Interviewer: The target is a cysteine-rich secretory protein family protein from Demequina.

Target sequence: MLRRLAGLVATAALLAGCSSTPPPPDELAQEMFDLANEERVAQGVEPVEWSDCLEEKAADRAEPFIDDPDLEHETLMSSCHEGAKAGENLARSNLSAAEVVEAWMNSAGHRANLLDADFTIGAVTCVLADPGPEGEDSGMRACSFLYEGESPE

Starting binder: REYRLSVRVENDYLIISSFERDEDDGNEEFSFTVEIPLRPGIKVKTVTRPIDIDDDGGDYVRVIVYIDRDDDGDATYRLRIRIYSGDDDDN

Here is the predicted structure of the unmutated complex.
Amino acid sequence: MLRRLAGLVATAALLAGCSSTPPPPDELAQEMFDLANEERVAQGVEPVEWSDCLEEKAADRAEPFIDDPDLEHETLMSSCHEGAKAGENLARSNLSAAEVVEAWMNSAGHRANLLDADFTIGAVTCVLADPGPEGEDSGMRACSFLYEGESPE
Amino acid sequence: REYRLSVRVENDYLIISSFERDEDDGNEEFSFTVEIPLRPGIKVKTVTRPIDIDDDGGDYVRVIVYIDRDDDGDATYRLRIRIYSGDDDDN
């Protein structure tokens, strides 16, 4: 009984230290991925599996938005599962992972990608955005959440 | 606020992407795309009209893509674009 309460307290203490600044990009990306899968499961959809192939692609997709707030999508083209359905959710913000996932769930197009049962793999990459002159962390992040389904037969 | 939804066919994919020009910089920008593969030889009939959100605000464009498969496995895609009031999401 006491062990369950200790686990919750430890989790809360970790989050309190990051309340005014988003976590480092790698942690932010992992949190977004985990929260998206929690939402998929809550909605009766299978979680996506993390893909190292999509992670590398998501890094390339996020890089243009380090200093460009215009989130235009170049053609994605599935490449990890050739010929598959593909999707991307982009975010550029200083929000927490929970706030970004909530914003995506409140947008019909982002929600459709996040909950799409045809997607089987995914990955998130976040990068620092709007860095200071010496690369200082401004709190801004650019993130790409990529999804792919299965290759057709 | 002005936003657009792009629907196109490219490289045998049906591509649906968002674009939104934000007049108020809240430092929170979001966009999405989805790319749906089309089988070789499938032709897509699309009746699409761009629907711009009027200047009165509050309205959203929802894109609904219908994908029908017949008994032979051929896919037919229909696209319906609907103007959607922003206050009805819970009802």

All structures and outcomes here are computed predictions, not measurements.

The first round makes E29→Q + F30→L + F32→Y in the binder's third strand. What happens?

Designer: The variant is expected to be a much weaker binder. Originally, E29 pairs its backbone with target R92, F30 rests against target A91, A103 and W104, and F32 meets target G109 and H110. Afterwards the binder has no reliable placement, and no single substitution can be blamed.

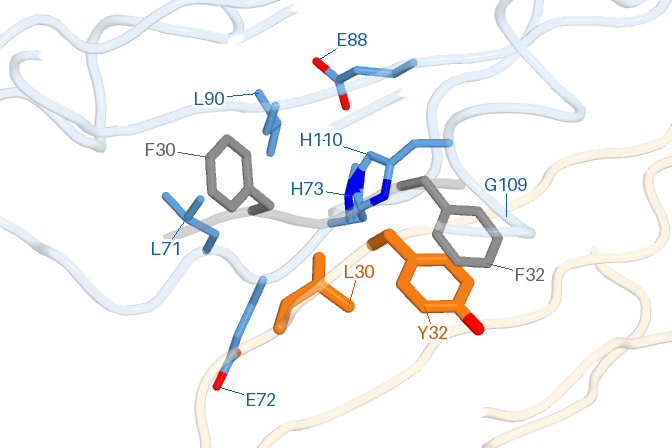
F30→L and F32→Y overlaid on the earlier pose near target H73, L90 and H110, with old side chains gray, new ones orange and target residues blue. The close-ups each come from a single predicted structure, whose polar contacts are dashed; only those that persist from model to model count as bonds in the text.

Interviewer: What about F30→T alone?

Designer: Again, a much weaker binder is expected. Small, polar threonine replaces a ring lying on a hydrophobic patch of the target, and no dependable complex emerges.

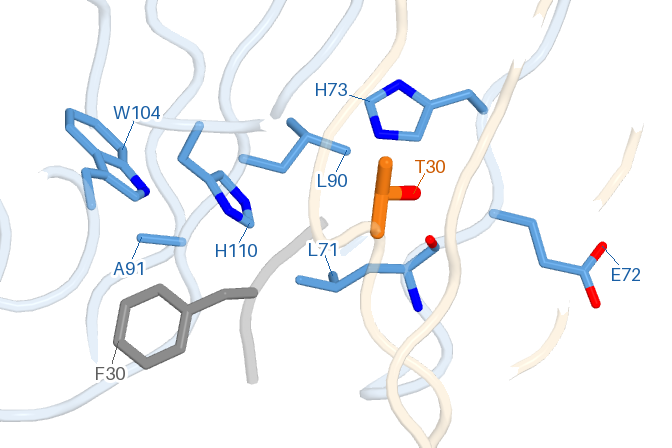
F30→T on the earlier pose, near target A91, W104 and H110.

Interviewer: And F30→A?

Designer: That too is expected to be a far weaker binder, with no clear docking. Alanine is nonpolar yet fares like threonine, suggesting that the patch needs phenylalanine's size or flat shape. The starting design remains the baseline.

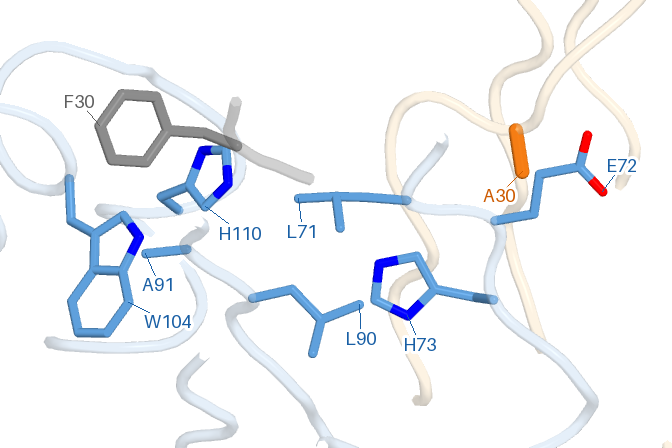
F30→A on the earlier pose, near target L90, A91 and W104.

Interviewer: Next door, what does E29→V do?

Designer: It is expected to make a much stronger binder, and becomes the baseline. Glutamate lay against target L71; valine touches target P69 and R92 and keeps the backbone hydrogen bond to R92. Valine favors strand geometry, so it may steady this pairing. Binder R21 and N27 also gain contact with target P69.

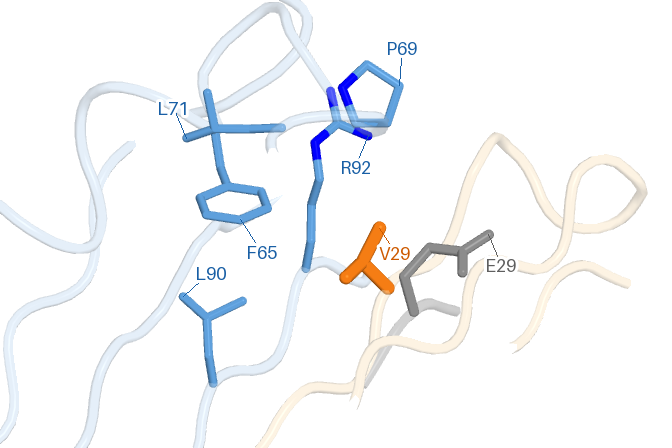
E29→V beside target P69, L71 and R92.

Interviewer: On that baseline, how does E28→K + E35→L + I36→L fare?

Designer: It is expected to be about as strong a binder, so it is not kept. In the loop before the third strand, K28 adds a hydrogen bond to target N94. Along the strand, L35 loses glutamate's hydrogen bonds to the backbone of target L76 and M77, while L36 still touches target K85. Gains and losses may cancel.

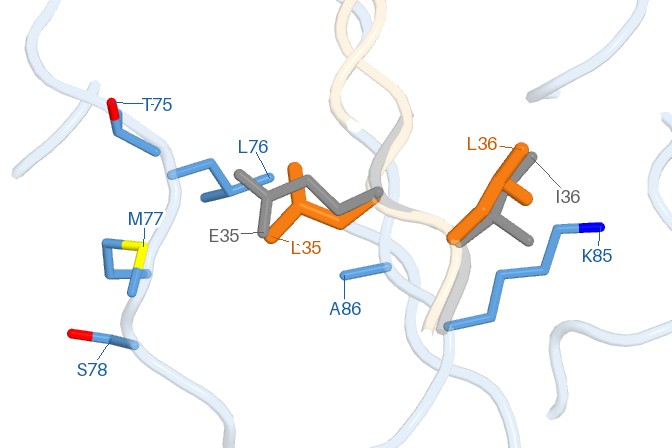
E35→L and I36→L near target L76, M77, K85 and A86.

Interviewer: What about Y13→L + E28→L + P37→L?

Designer: This is expected to be a much weaker binder. In the baseline, second-strand Y13 hydrogen-bonds to target S78, G83 and A84, E28 touches target S93, and P37 sits against target A84 and K85. Leucine cannot supply tyrosine's side-chain bonds, but the variant has no trustworthy placement and the cause stays open.

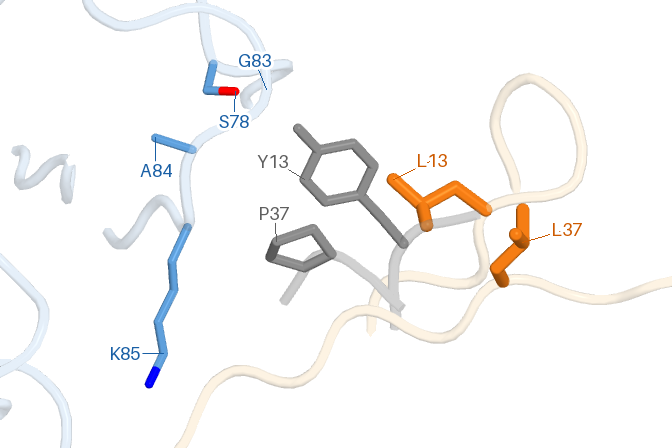
Y13→L and P37→L on the earlier pose, near target S78, G83, A84 and K85.

Interviewer: And T33→S, midway along the third strand?

Designer: An about equally strong binder is expected, and T33 stays. Serine gives up threonine's hydrogen bond to target H73 and its contact with target L76, but the backbone bonds to target E88 and N113 survive. The backbone probably matters most here.

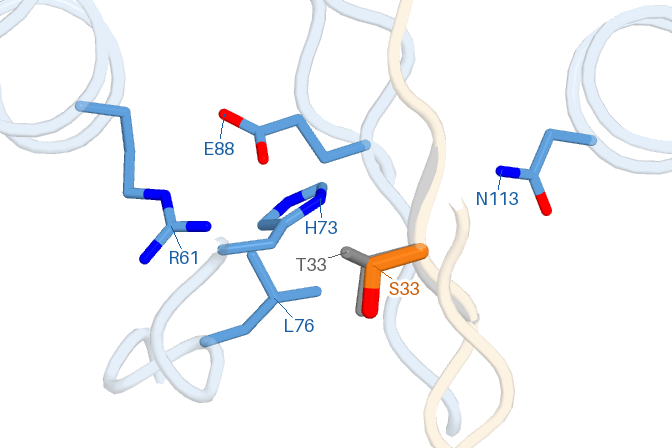
T33→S among target H73, L76, E88 and N113.

Interviewer: What does E35→L do by itself?

Designer: Predicted binding strength hardly changes, so the baseline stands. Leucine trades glutamate's side-chain hydrogen bonds for nonpolar contact with target L76, M77 and A86, and remains paired with the A86 backbone. Either chemistry seems acceptable.

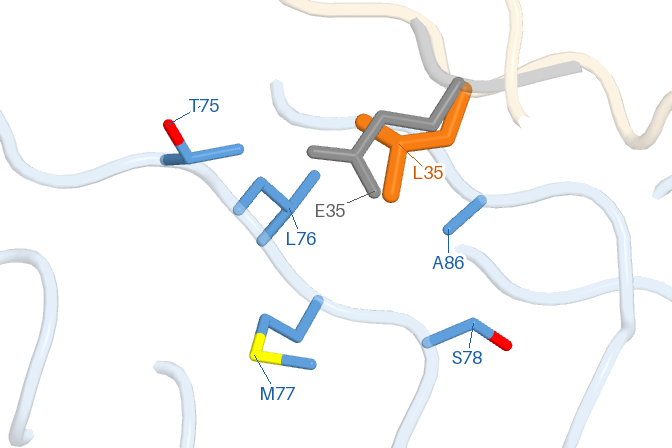
E35→L beside target L76, M77 and A86.

Interviewer: How about S31→Y?

Designer: It is expected to be a weaker binder. Serine hydrogen-bonds to target H73. Tyrosine loses that bond and lies against target H73, E88 and L90, with the backbone bonds intact. The added bulk apparently does not make up for a small, well-placed hydroxyl.

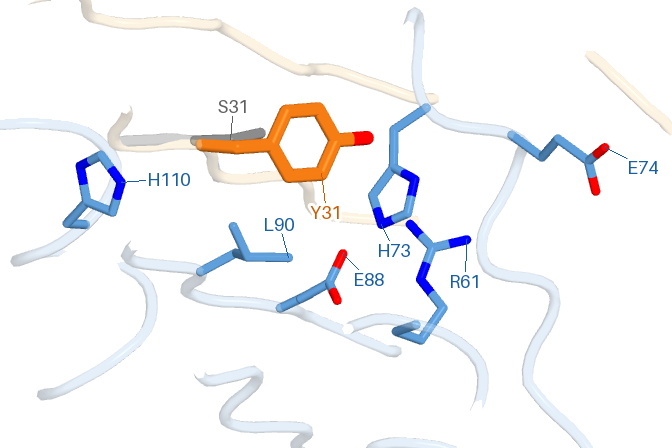
S31→Y among target H73, E88, L90 and H110.

Interviewer: What comes of E28→L + V29→P + T33→S?

Designer: A much weaker binder is expected, with no settled position on the target. Proline is the likeliest cause: V29 pairs with the backbone of target R92, and proline lacks an amide hydrogen and tends to disrupt strands. T33→S alone was neutral, but this round does not isolate the proline.

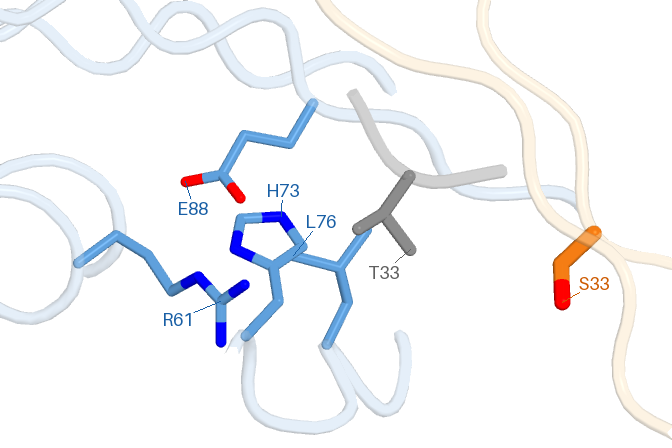
T33→S on the earlier pose, near target H73, L76 and E88.

Interviewer: And R21→Y + V29→E + V34→L?

Designer: This variant is expected to be a far weaker binder, and its docking is uncertain. It removes the salt bridge from second-strand R21 to target D70, undoes the helpful valine, and enlarges binder residue 34 beside target K85. The reversal probably contributes, though the others may too.

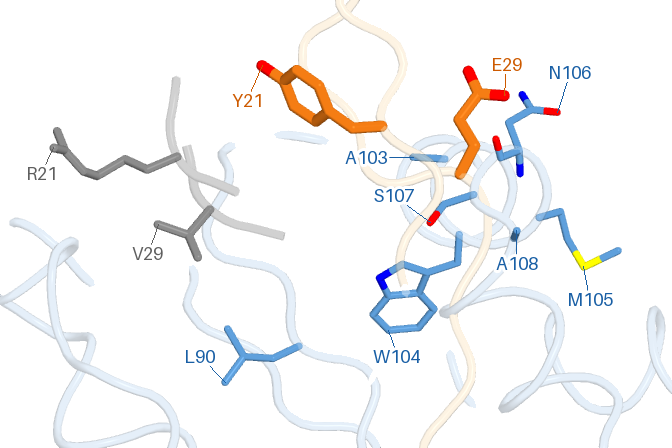
R21→Y and V29→E on the earlier pose, with target L90, W104 and S107.

Interviewer: What about S18→Q + E28→L + F32→S?

Designer: The result is expected to be a much stronger binder, and all three enter the baseline. Second-strand S18 had no steady contact, and Q18 only grazes target G109. L28 keeps glutamate's contact with target S93 and also reaches target L95, a suitable hydrophobic partner. S32 stays against target G109 and H110 and adds a backbone hydrogen bond to H110.

Elsewhere, binder E20 gains a hydrogen bond to target S107, and fourth-strand R49 bonds to target G109 and N113. Removing the ring may let the binder's sheet settle closer to this target helix, but no substitution can take sole credit.

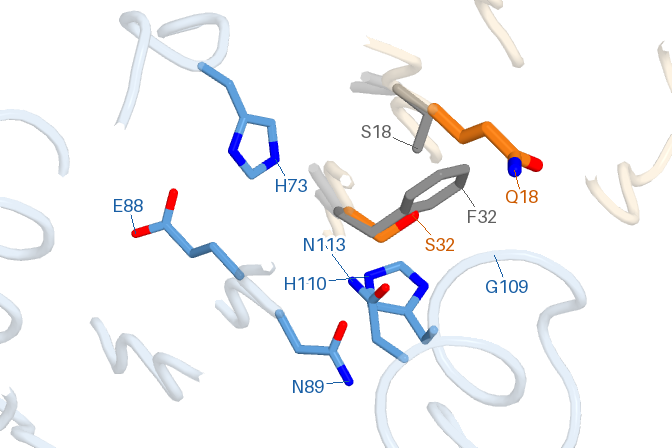
S18→Q and F32→S near target G109, H110 and N113.

Interviewer: From there, what does F19→Y do in the second strand?

Designer: It is expected to give a much weaker binder, with no convincing complex. F19 lies against target D70. The added hydroxyl might crowd that loop or be buried without a partner, but the contacts do not settle it.

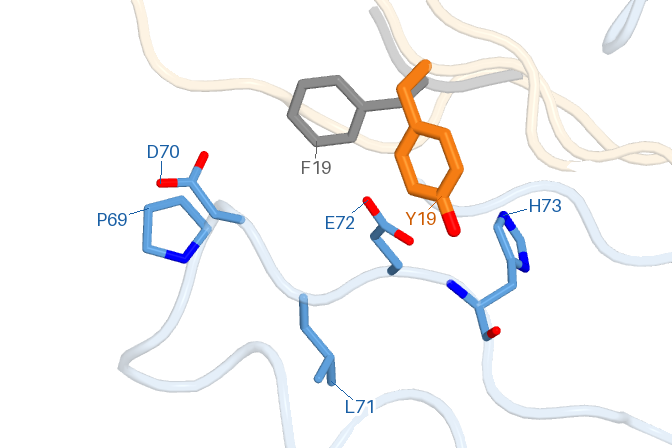
F19→Y on the earlier pose, beside target P69, D70 and L71.

Interviewer: How does V29→F + S32→D + R49→W fare?

Designer: A far weaker binder is expected here too, and it cannot be placed reliably. Phenylalanine adds bulk near target R92, aspartate brings charge to the contact with target G109 and H110, and tryptophan replaces the arginine bonded to target G109 and N113. Any of these could hurt.

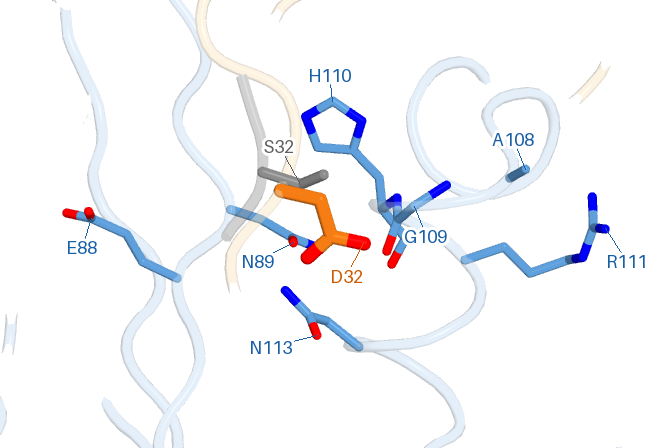
S32→D on the earlier pose, near target E88, G109 and H110.

Interviewer: And P37→M + R49→K + P50→T?

Designer: It is expected to be a much weaker binder, although it still docks. P37 fitted against target G83, A84 and K85, whereas methionine only brushes A84. Lysine loses arginine's hydrogen bonds, and binder residue 50 shifts from target A112 to A108. Binder S31 and S32 lose their backbone bonds to target H110, and new bonds to that histidine apparently do not compensate.

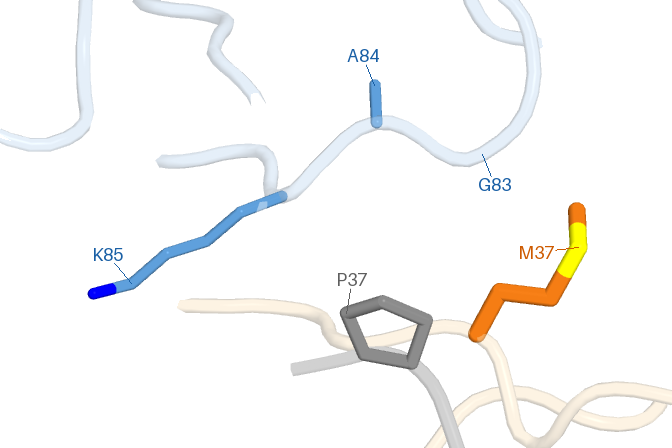
P37→M beside target G83, A84 and K85.

Interviewer: What about L28→M?

Designer: That is expected to be a much weaker binder, with no secure placement, so L28 stays. Leucine rests on target S93 and L95. Methionine is also hydrophobic, and earlier designs docked with glutamate or lysine here, so the contacts do not explain so large a drop.

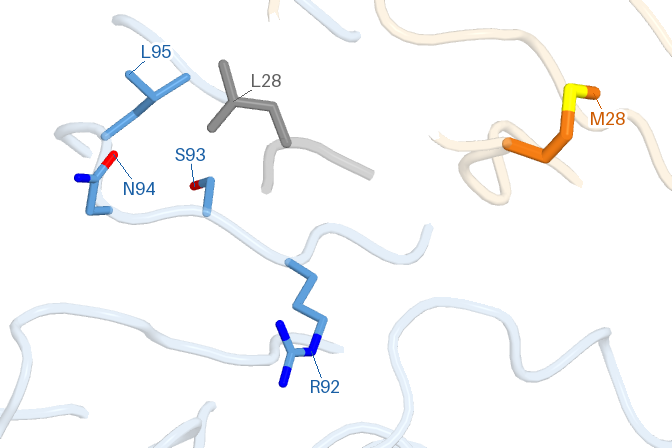
L28→M on the earlier pose, near target S93, N94 and L95.

Interviewer: Which design is best overall?

Designer: The one carrying S18→Q + E28→L + E29→V + F32→S. It is expected to be a much stronger binder than the start, and its interface is predicted with confidence.

Final sequence: REYRLSVRVENDYLIISQFERDEDDGNLVFSSTVEIPLRPGIKVKTVTRPIDIDDDGGDYVRVIVYIDRDDDGDATYRLRIRIYSGDDDDN

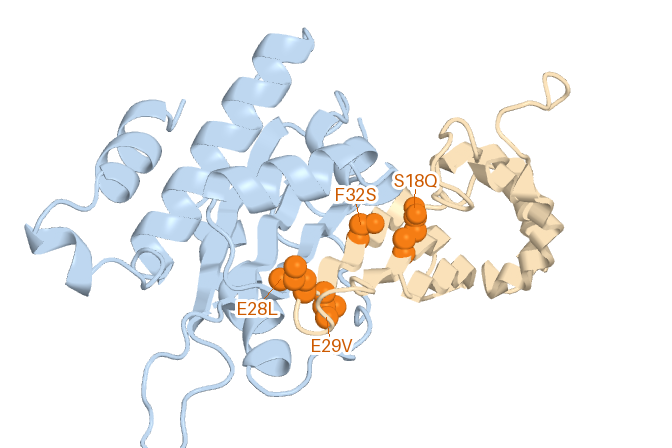
The whole final complex, with the target pale blue, the binder pale orange and the side chains changed from the start as orange spheres.

Interviewer: So what does this target want from a binder?

Designer: The predictions favor a binder strand, residues 29 to 35, whose backbone pairs with target R92, L90, E88 and A86. Along it, they favor strand-forming valine at 29, phenylalanine at 30 for the hydrophobic patch, and serine at 31 for target H73. Small serine at 32 and leucine at 28 are favored in combination with Q18. Binder F19, R21, P37 and R49 support the flanks, though only F19 was varied alone. There is some latitude for serine at 33 and leucine at 35.

The predictions argue against shrinking F30, placing tyrosine at 19 or 31, or using methionine at 28. Less directly, they also disfavor proline at 29 and disturbing the hydrogen bonds to the target helix around G109, H110 and N113.